Biochemist: Our target is a Tumebacillus protein containing a helix-turn-helix conjugative transposon-like domain, and the sequence may cover just one domain. The binder is an antibody Fv.

Target: MKDESLRSLILRAKRGDSDALAEIVERFRPLIKKYTRQAAERDAHDLEQELVMRLIVLVRSYREELPYGFMELVEREWEKTRRRSK

Starting design: VH: EVQLVESGGGLVQPGRSLRLSCTASGFTFTDFKISWVRQAPGKGLEWVAEIKTKEQSYHTEYAESVKGRFTISRDDSKSIVYLQMNSLRTEDTALYYCTRGPYESDDDDSDSELKKAVWGKGTTVTVSS VL: DIQMTQSPSSVSASVGDRVTITCRASQSVSVFLNWYQQKPGKAPKLLIYAFFVLESGVPSRFSGSGSGTDFTLTISSLQPEDFASYFCQQLYKRPFTFGGGTKVEME

Here is the predicted structure of the unmutated complex.
Amino acid sequence: MKDESLRSLILRAKRGDSDALAEIVERFRPLIKKYTRQAAERDAHDLEQELVMRLIVLVRSYREELPYGFMELVEREWEKTRRRSK
Amino acid sequence: EVQLVESGGGLVQPGRSLRLSCTASGFTFTDFKISWVRQAPGKGLEWVAEIKTKEQSYHTEYAESVKGRFTISRDDSKSIVYLQMNSLRTEDTALYYCTRGPYESDDDDSDSELKKAVWGKGTTVTVSS
Amino acid sequence: DIQMTQSPSSVSASVGDRVTITCRASQSVSVFLNWYQQKPGKAPKLLIYAFFVLESGVPSRFSGSGSGTDFTLTISSLQPEDFASYFCQQLYKRPFTFGGGTKVEME
């Protein structure tokens, strides 16, 4: 399996390539699990779903002109989402 | 105007060949994967084939029902995708669409038609004795 | 192949009704599900991709929900232009299969 950069995957996903979007989601799966590990079991599924949805929104809206890298944007958005779920 | 226009359909006997063309305009063709989807009369939709971009080495995929008989290709200099259909069978009778997925432009106020998924009007292939 | 089962196959409804269409996958498709509208004699039109994202220009009365194996398209208040057939498609694993469709027709 070739090592494709996250930037390349985002560009392909923005151009409607669902394979690229799937790879992004799978690369973030371990981090999603880390963010949800402290939630109660029932709430963990709902939170994981919300984090994936936010990730998809960020992929769609990401632009290189932004002052943050993509990983930093994801972590910022997920922290907001975690706070709201409390 | 963002368009995909299919052509090359017709009536052919089983075992014969046809080549469909899909001509793109109004967007940067070389940046996008293009797919073929077909719809038999009175039936649902069936994904047929896809071809990725030069950056993805023009990788192709096919539905099992057409693998080995159909070949998808593209000519980036002409903005055309082809579907070469060999050994045609009666079950290949359908309206054939080419499609492009939705596009998230970096322009906030870009033309909404550019962002939408694109489908052509289709070209009819009838395989009959 | 991942089989996509839509229900109902048809629904009779009036303008203003809330319409719910369900799509069930034979195995998880994660979030990779599209919804299409098709009117007779026309190409399909993408309404929703990635199960919840509305295509540009699609009215907000359309919404998508679900994940994994069970997905729902909702039209909150049916309009005259919404009488059509609706299809789901999974984009998780090739071949990218479609559901059999749901015809929404005037009561």

Where does the antibody sit?

Structural biologist: On a mostly helical surface. The heavy chain faces charged target residues, including R12, K14, R15, D19, R60 and R63, while the light chain covers a hydrophobic patch around target L21, A22, M53, I56 and V57. Numbering runs sequentially along each chain. These structures and binding effects are computed, not measured, and may be mistaken.

Biochemist: Each round alters the parent, the best design so far. What does heavy K33R do?

Structural biologist: This CDR-H1 lysine grazes target G16 and D17. With arginine, predicted affinity is much lower, and the antibody cannot be placed reliably. The charge is unchanged, so the broader guanidinium group may fit poorly beside that target loop.

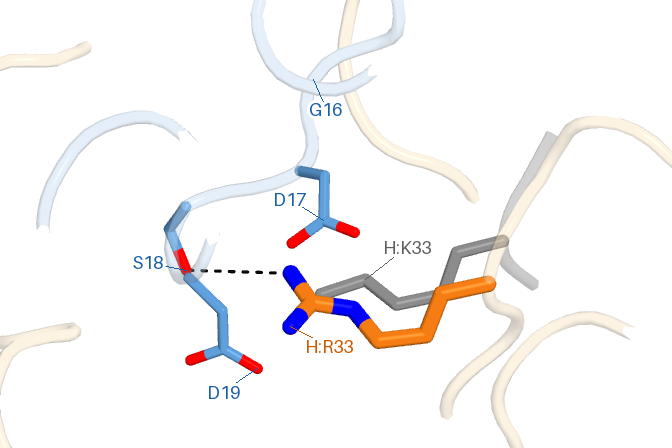
Heavy K33R near target G16, D17, S18 and D19, with the old side chain gray, the new one orange and target residues blue. Dashes in these pictures mark polar contacts in a single prediction; only those that persist from model to model count as bonds in the text.

Biochemist: What about heavy E104Y, in CDR-H3?

Structural biologist: The glutamate lies against target K14 and R60, forming a backbone hydrogen bond with K14 and a salt bridge with R60. Tyrosine ranks lower. It keeps the K14 contacts but loses R60 entirely, a plausible cause. Elsewhere, heavy D106 meets target S61, and heavy K52 loses its salt bridge to target D17.

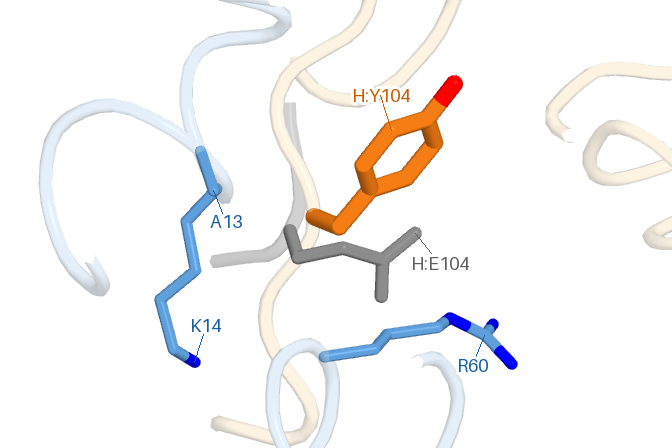
Heavy E104Y with target A13, K14 and R60.

Biochemist: And heavy E104V, replacing the same glutamate against target K14 and R60?

Structural biologist: Predicted affinity is about the same, so the parent stays. Valine keeps the backbone bond and the packing against both residues. It cannot form the salt bridge, which suggests that packing matters more than charge here.

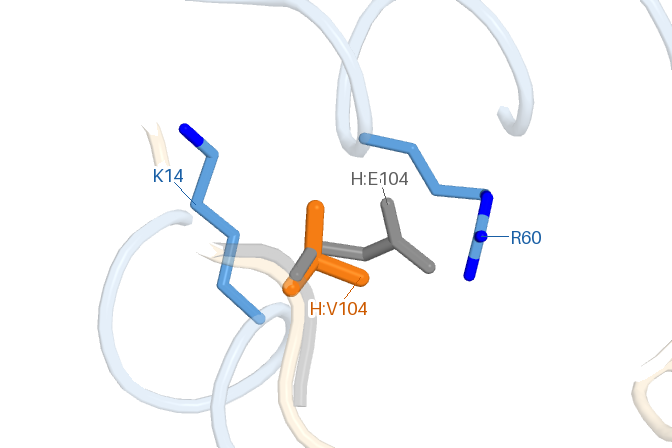
Heavy E104V with target K14 and R60.

Biochemist: How does light F51K fare?

Structural biologist: This CDR-L2 phenylalanine rests on target M53. The swap is predicted to impair binding severely, and no dependable complex emerges. A charged lysine is probably a poor substitute for a ring against nonpolar methionine.

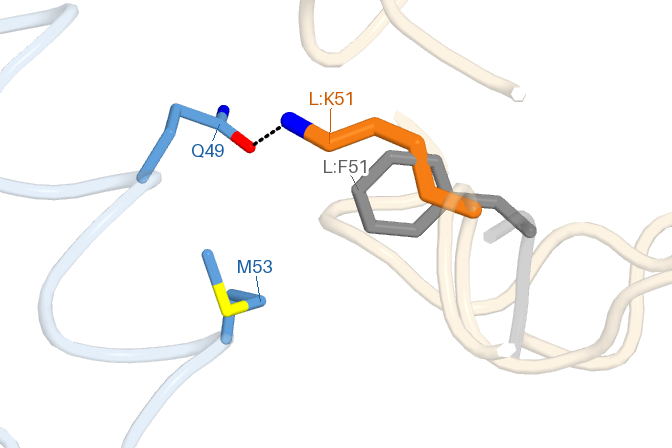
Light F51K with target Q49 and M53.

Biochemist: What happens with heavy E104G, at the glutamate contacting target K14 and R60?

Structural biologist: Predicted affinity decreases, and the binding geometry becomes uncertain. Glycine has no side chain to supply the packing that valine preserves, and it may also loosen the loop.

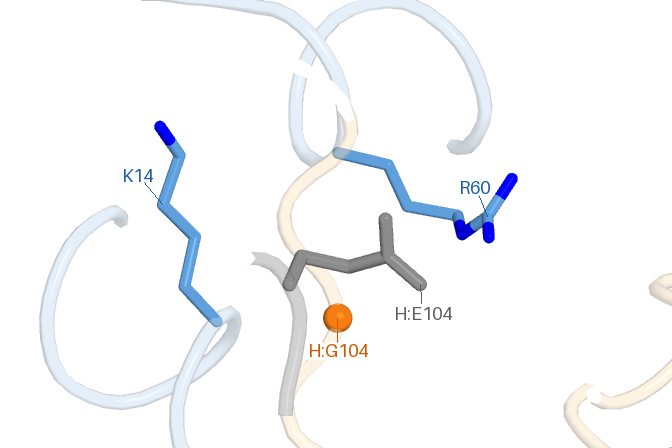
Heavy E104G with target K14 and R60.

Biochemist: What about light F32S, in CDR-L1?

Structural biologist: The phenylalanine presses against target L21 and A22. Serine ranks higher, and this design becomes the parent. The new residue only brushes target S18 and A22, while light V31 shifts from target V52 to V25. Salt bridges from heavy D31 to target R15 and from heavy K52 to target D17 disappear. Removing the ring may let the loop settle more comfortably against the helix.

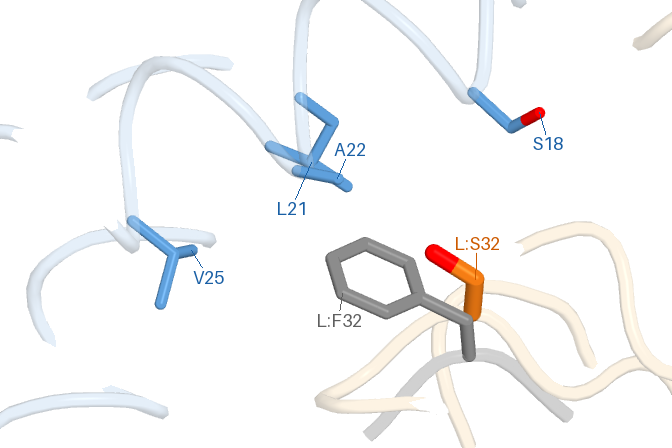
Light F32S with target S18, L21, A22 and V25.

Biochemist: And heavy D31Y, in CDR-H1?

Structural biologist: In this parent, the aspartate touches target R15 without a salt bridge. Predicted affinity increases with tyrosine, so the swap is carried forward alongside light F32S. Tyrosine also contacts R15, while heavy Q56 loses a hydrogen bond to target D17. An aromatic face probably offers arginine a broader surface, perhaps with cation–π attraction.

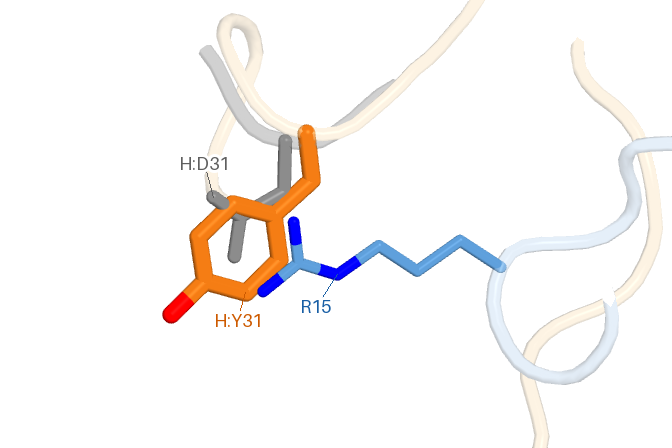
Heavy D31Y with target R15.

Biochemist: What does heavy Q56Y do?

Structural biologist: This CDR-H2 glutamine lies against target R12. The variant ranks far lower and has no trustworthy placement. The rigid ring may not fit where flexible glutamine does, so a nearby arginine is no guarantee that tyrosine will help.

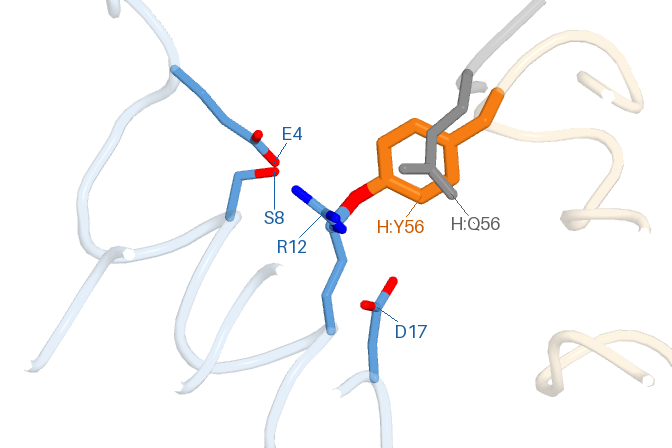
Heavy Q56Y with target E4, S8, R12 and D17.

Biochemist: How about light S32T, where the serine skims target S18 and A22?

Structural biologist: Predicted affinity decreases sharply. Threonine makes faint contact with target S18 and L21, and light V31 leaves target I56 and picks up L21 and A22. Hydrogen bonds from heavy P102 to target G16 and from light Y49 to target R60 vanish, although heavy K52 regains target D17. The branched side chain may nudge the whole interface out of register.

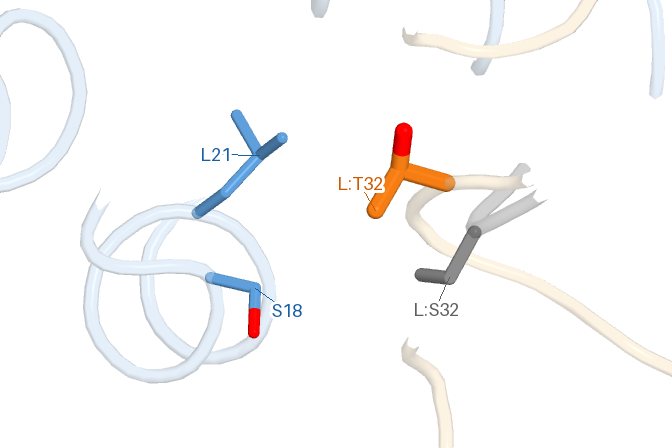
Light S32T with target S18 and L21, the old binder superimposed on the new pose.

Biochemist: And heavy Y31F, at the tyrosine resting on target R15?

Structural biologist: It ranks about level, and the parent keeps tyrosine. Phenylalanine still covers R15, and heavy Q56 recovers its hydrogen bond to target D17. The ring seems to be what counts, with the hydroxyl dispensable.

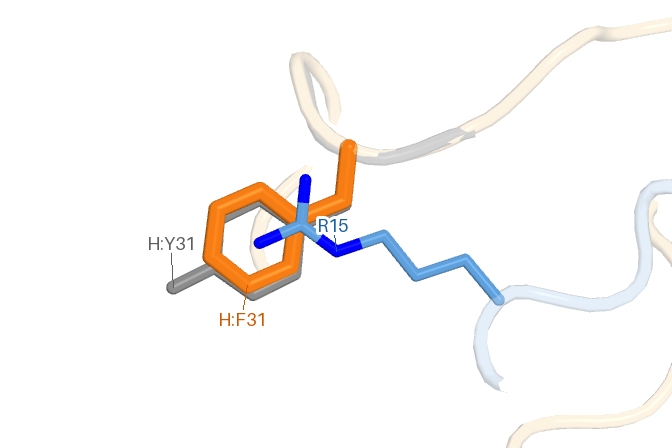
Heavy Y31F with target R15.

Biochemist: What about heavy Y103W?

Structural biologist: This CDR-H3 tyrosine also leans on target R15. Predicted affinity is essentially unchanged, and the swap is not kept. Tryptophan maintains the contact, suggesting that either aromatic side chain serves.

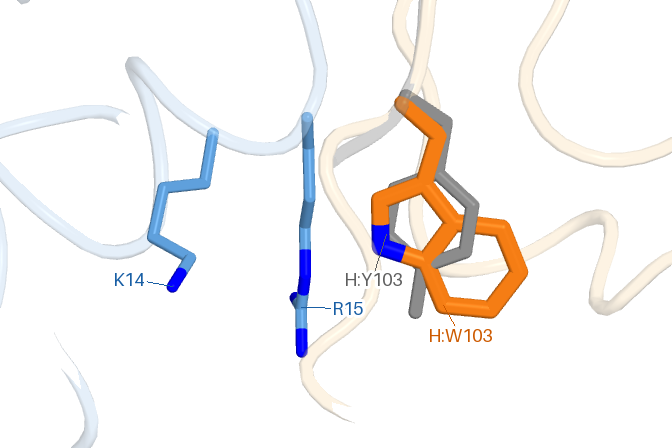
Heavy Y103W with target K14 and R15.

Biochemist: How does light L91F fare, in CDR-L3?

Structural biologist: The leucine sits against target S18. With phenylalanine, predicted affinity is much lower. The S18 contact survives, but heavy D106 stops packing against target R63, and light Y49 loses its hydrogen bond to target R60. The larger ring may tilt the antibody enough to disturb those contacts.

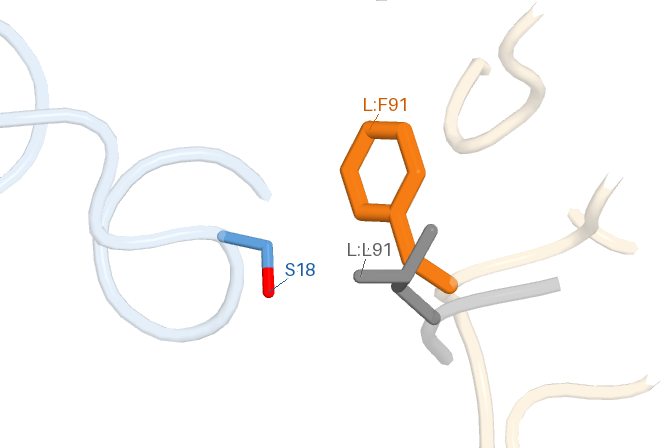
Light L91F with target S18.

Biochemist: And heavy F32Y?

Structural biologist: This CDR-H1 phenylalanine is another partner of target R15. Tyrosine is predicted to impair binding greatly. It still contacts R15, and heavy Q56 gains a hydrogen bond to target D17, so the contacts do not explain the drop.

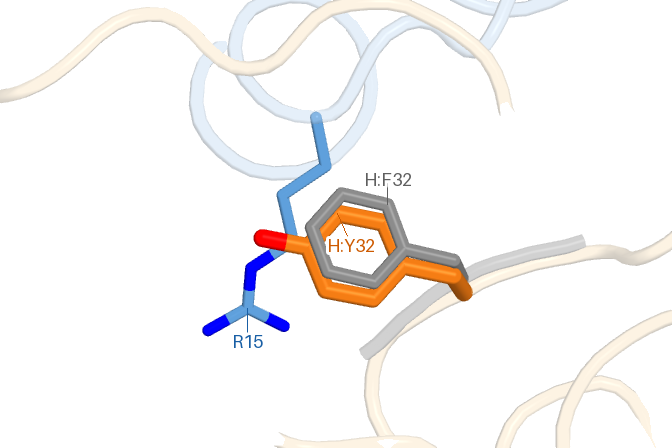
Heavy F32Y with target R15.

Biochemist: What does light S32H do, at the serine beside target S18 and A22?

Structural biologist: It ranks far lower, with no reliable docking arrangement. Serine leads every alternative tried here, consistent with a cramped spot. Shape probably matters too, since even the small threonine fares so poorly.

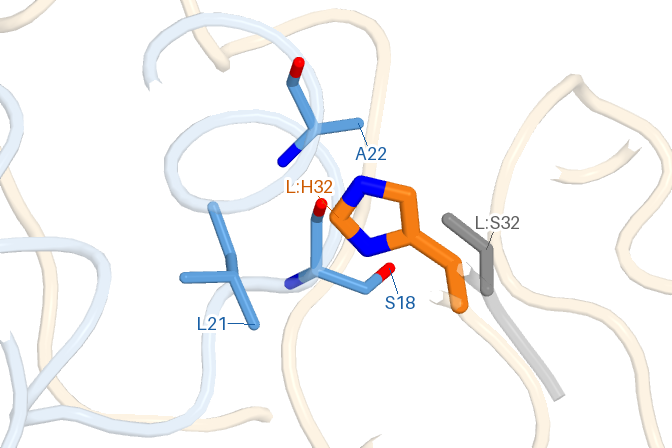
Light S32H with target S18, L21 and A22, the variant superimposed on the earlier design's pose.

Biochemist: What about light F51N?

Structural biologist: The ring now contacts both Q49 and M53 of the target. Predicted affinity decreases steeply with asparagine, and the complex is poorly defined. Charged and neutral polar replacements both do badly, pointing to a need for hydrophobic surface.

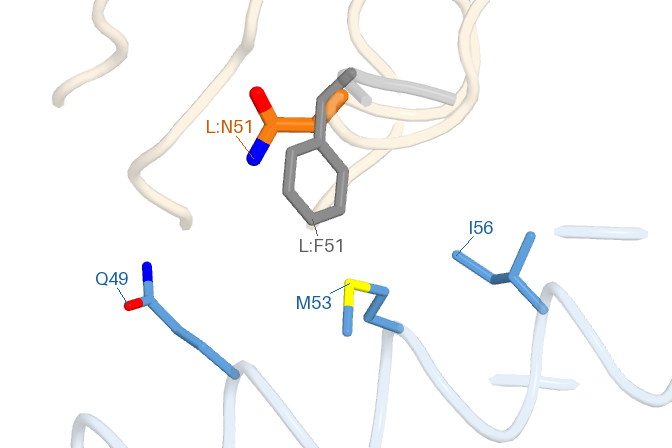
Light F51N with target Q49, M53 and I56.

Biochemist: And heavy K52Y, in CDR-H2?

Structural biologist: The lysine forms a salt bridge with target D19 but sits near the positive target R12. Predicted affinity hardly moves, and the parent stands. Tyrosine hydrogen-bonds to D19, and that bond, together with relief from repulsion, may offset the lost bridge.

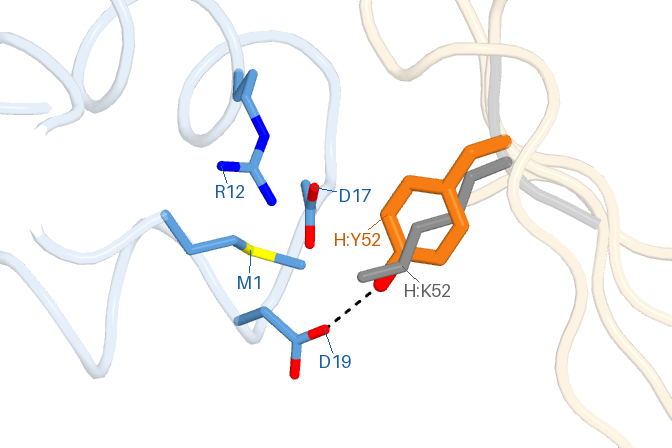
Heavy K52Y with target M1, R12, D17 and D19.

Biochemist: How does light S30T fare?

Structural biologist: This CDR-L1 serine hydrogen-bonds to target R29. Threonine ranks about the same and is not adopted. It gives up that bond and just grazes target E26, so the bond probably contributes little.

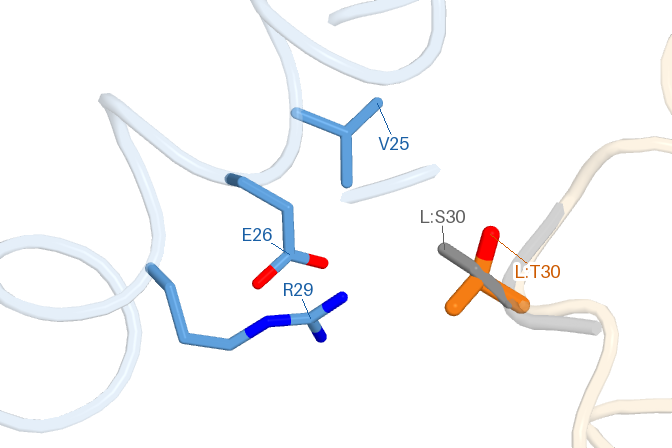
Light S30T with target V25, E26 and R29.

Biochemist: What happens with light Y49Q?

Structural biologist: This framework tyrosine hydrogen-bonds to target R60. Predicted affinity is far lower with glutamine, and the antibody's position is uncertain. Glutamine can form hydrogen bonds too, but may lack the reach and rigidity needed here.

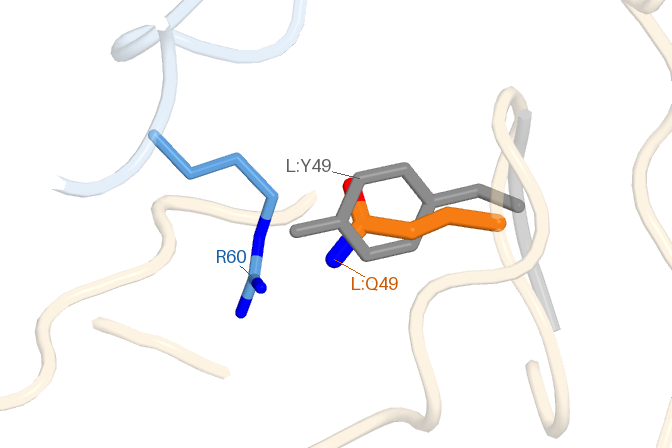
Light Y49Q with target R60, the variant superimposed on the earlier design's pose.

Biochemist: Which design comes out best overall?

Structural biologist: The one carrying light F32S + heavy D31Y. It ranks far higher than the start, and its interface is predicted with confidence.

Final design: VH: EVQLVESGGGLVQPGRSLRLSCTASGFTFTYFKISWVRQAPGKGLEWVAEIKTKEQSYHTEYAESVKGRFTISRDDSKSIVYLQMNSLRTEDTALYYCTRGPYESDDDDSDSELKKAVWGKGTTVTVSS VL: DIQMTQSPSSVSASVGDRVTITCRASQSVSVSLNWYQQKPGKAPKLLIYAFFVLESGVPSRFSGSGSGTDFTLTISSLQPEDFASYFCQQLYKRPFTFGGGTKVEME

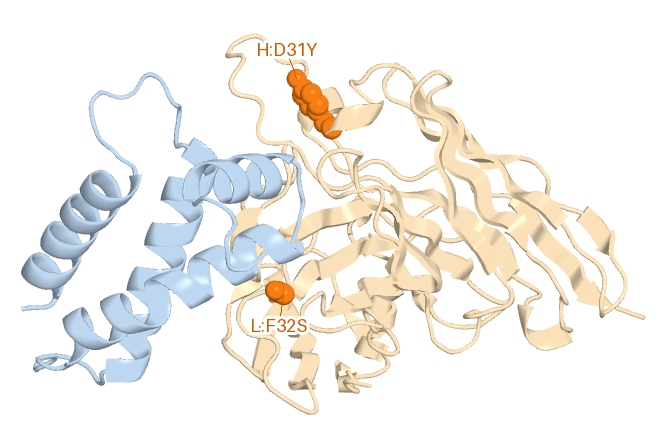
The whole final complex, with the target pale blue, the binder pale orange and side chains that differ from the start as orange spheres.

Biochemist: So what does this target want from a binder?

Structural biologist: The predictions favor aromatic rings around target R15: tyrosine or phenylalanine at heavy 31, phenylalanine at heavy 32, and tyrosine or tryptophan at heavy 103. Heavy 104 does best packing against both target K14 and R60, as glutamate or valine, and heavy 52 can meet target D19 with lysine or tyrosine. On the light chain, they favor a small serine at 32, tyrosine at 49 reaching target R60, and phenylalanine at 51 against target M53. Light F52 on the hydrophobic patch and the salt bridges from heavy D106, heavy D108 and light R94 also support the modelled interface, though no round tests them.

They argue against polar replacements at light 51, glutamine at light 49, glycine or tyrosine at heavy 104, and added bulk at light 32, light 91 or heavy 56. Even swaps that look conservative, such as heavy K33R, heavy F32Y and light S32T, carry large predicted costs.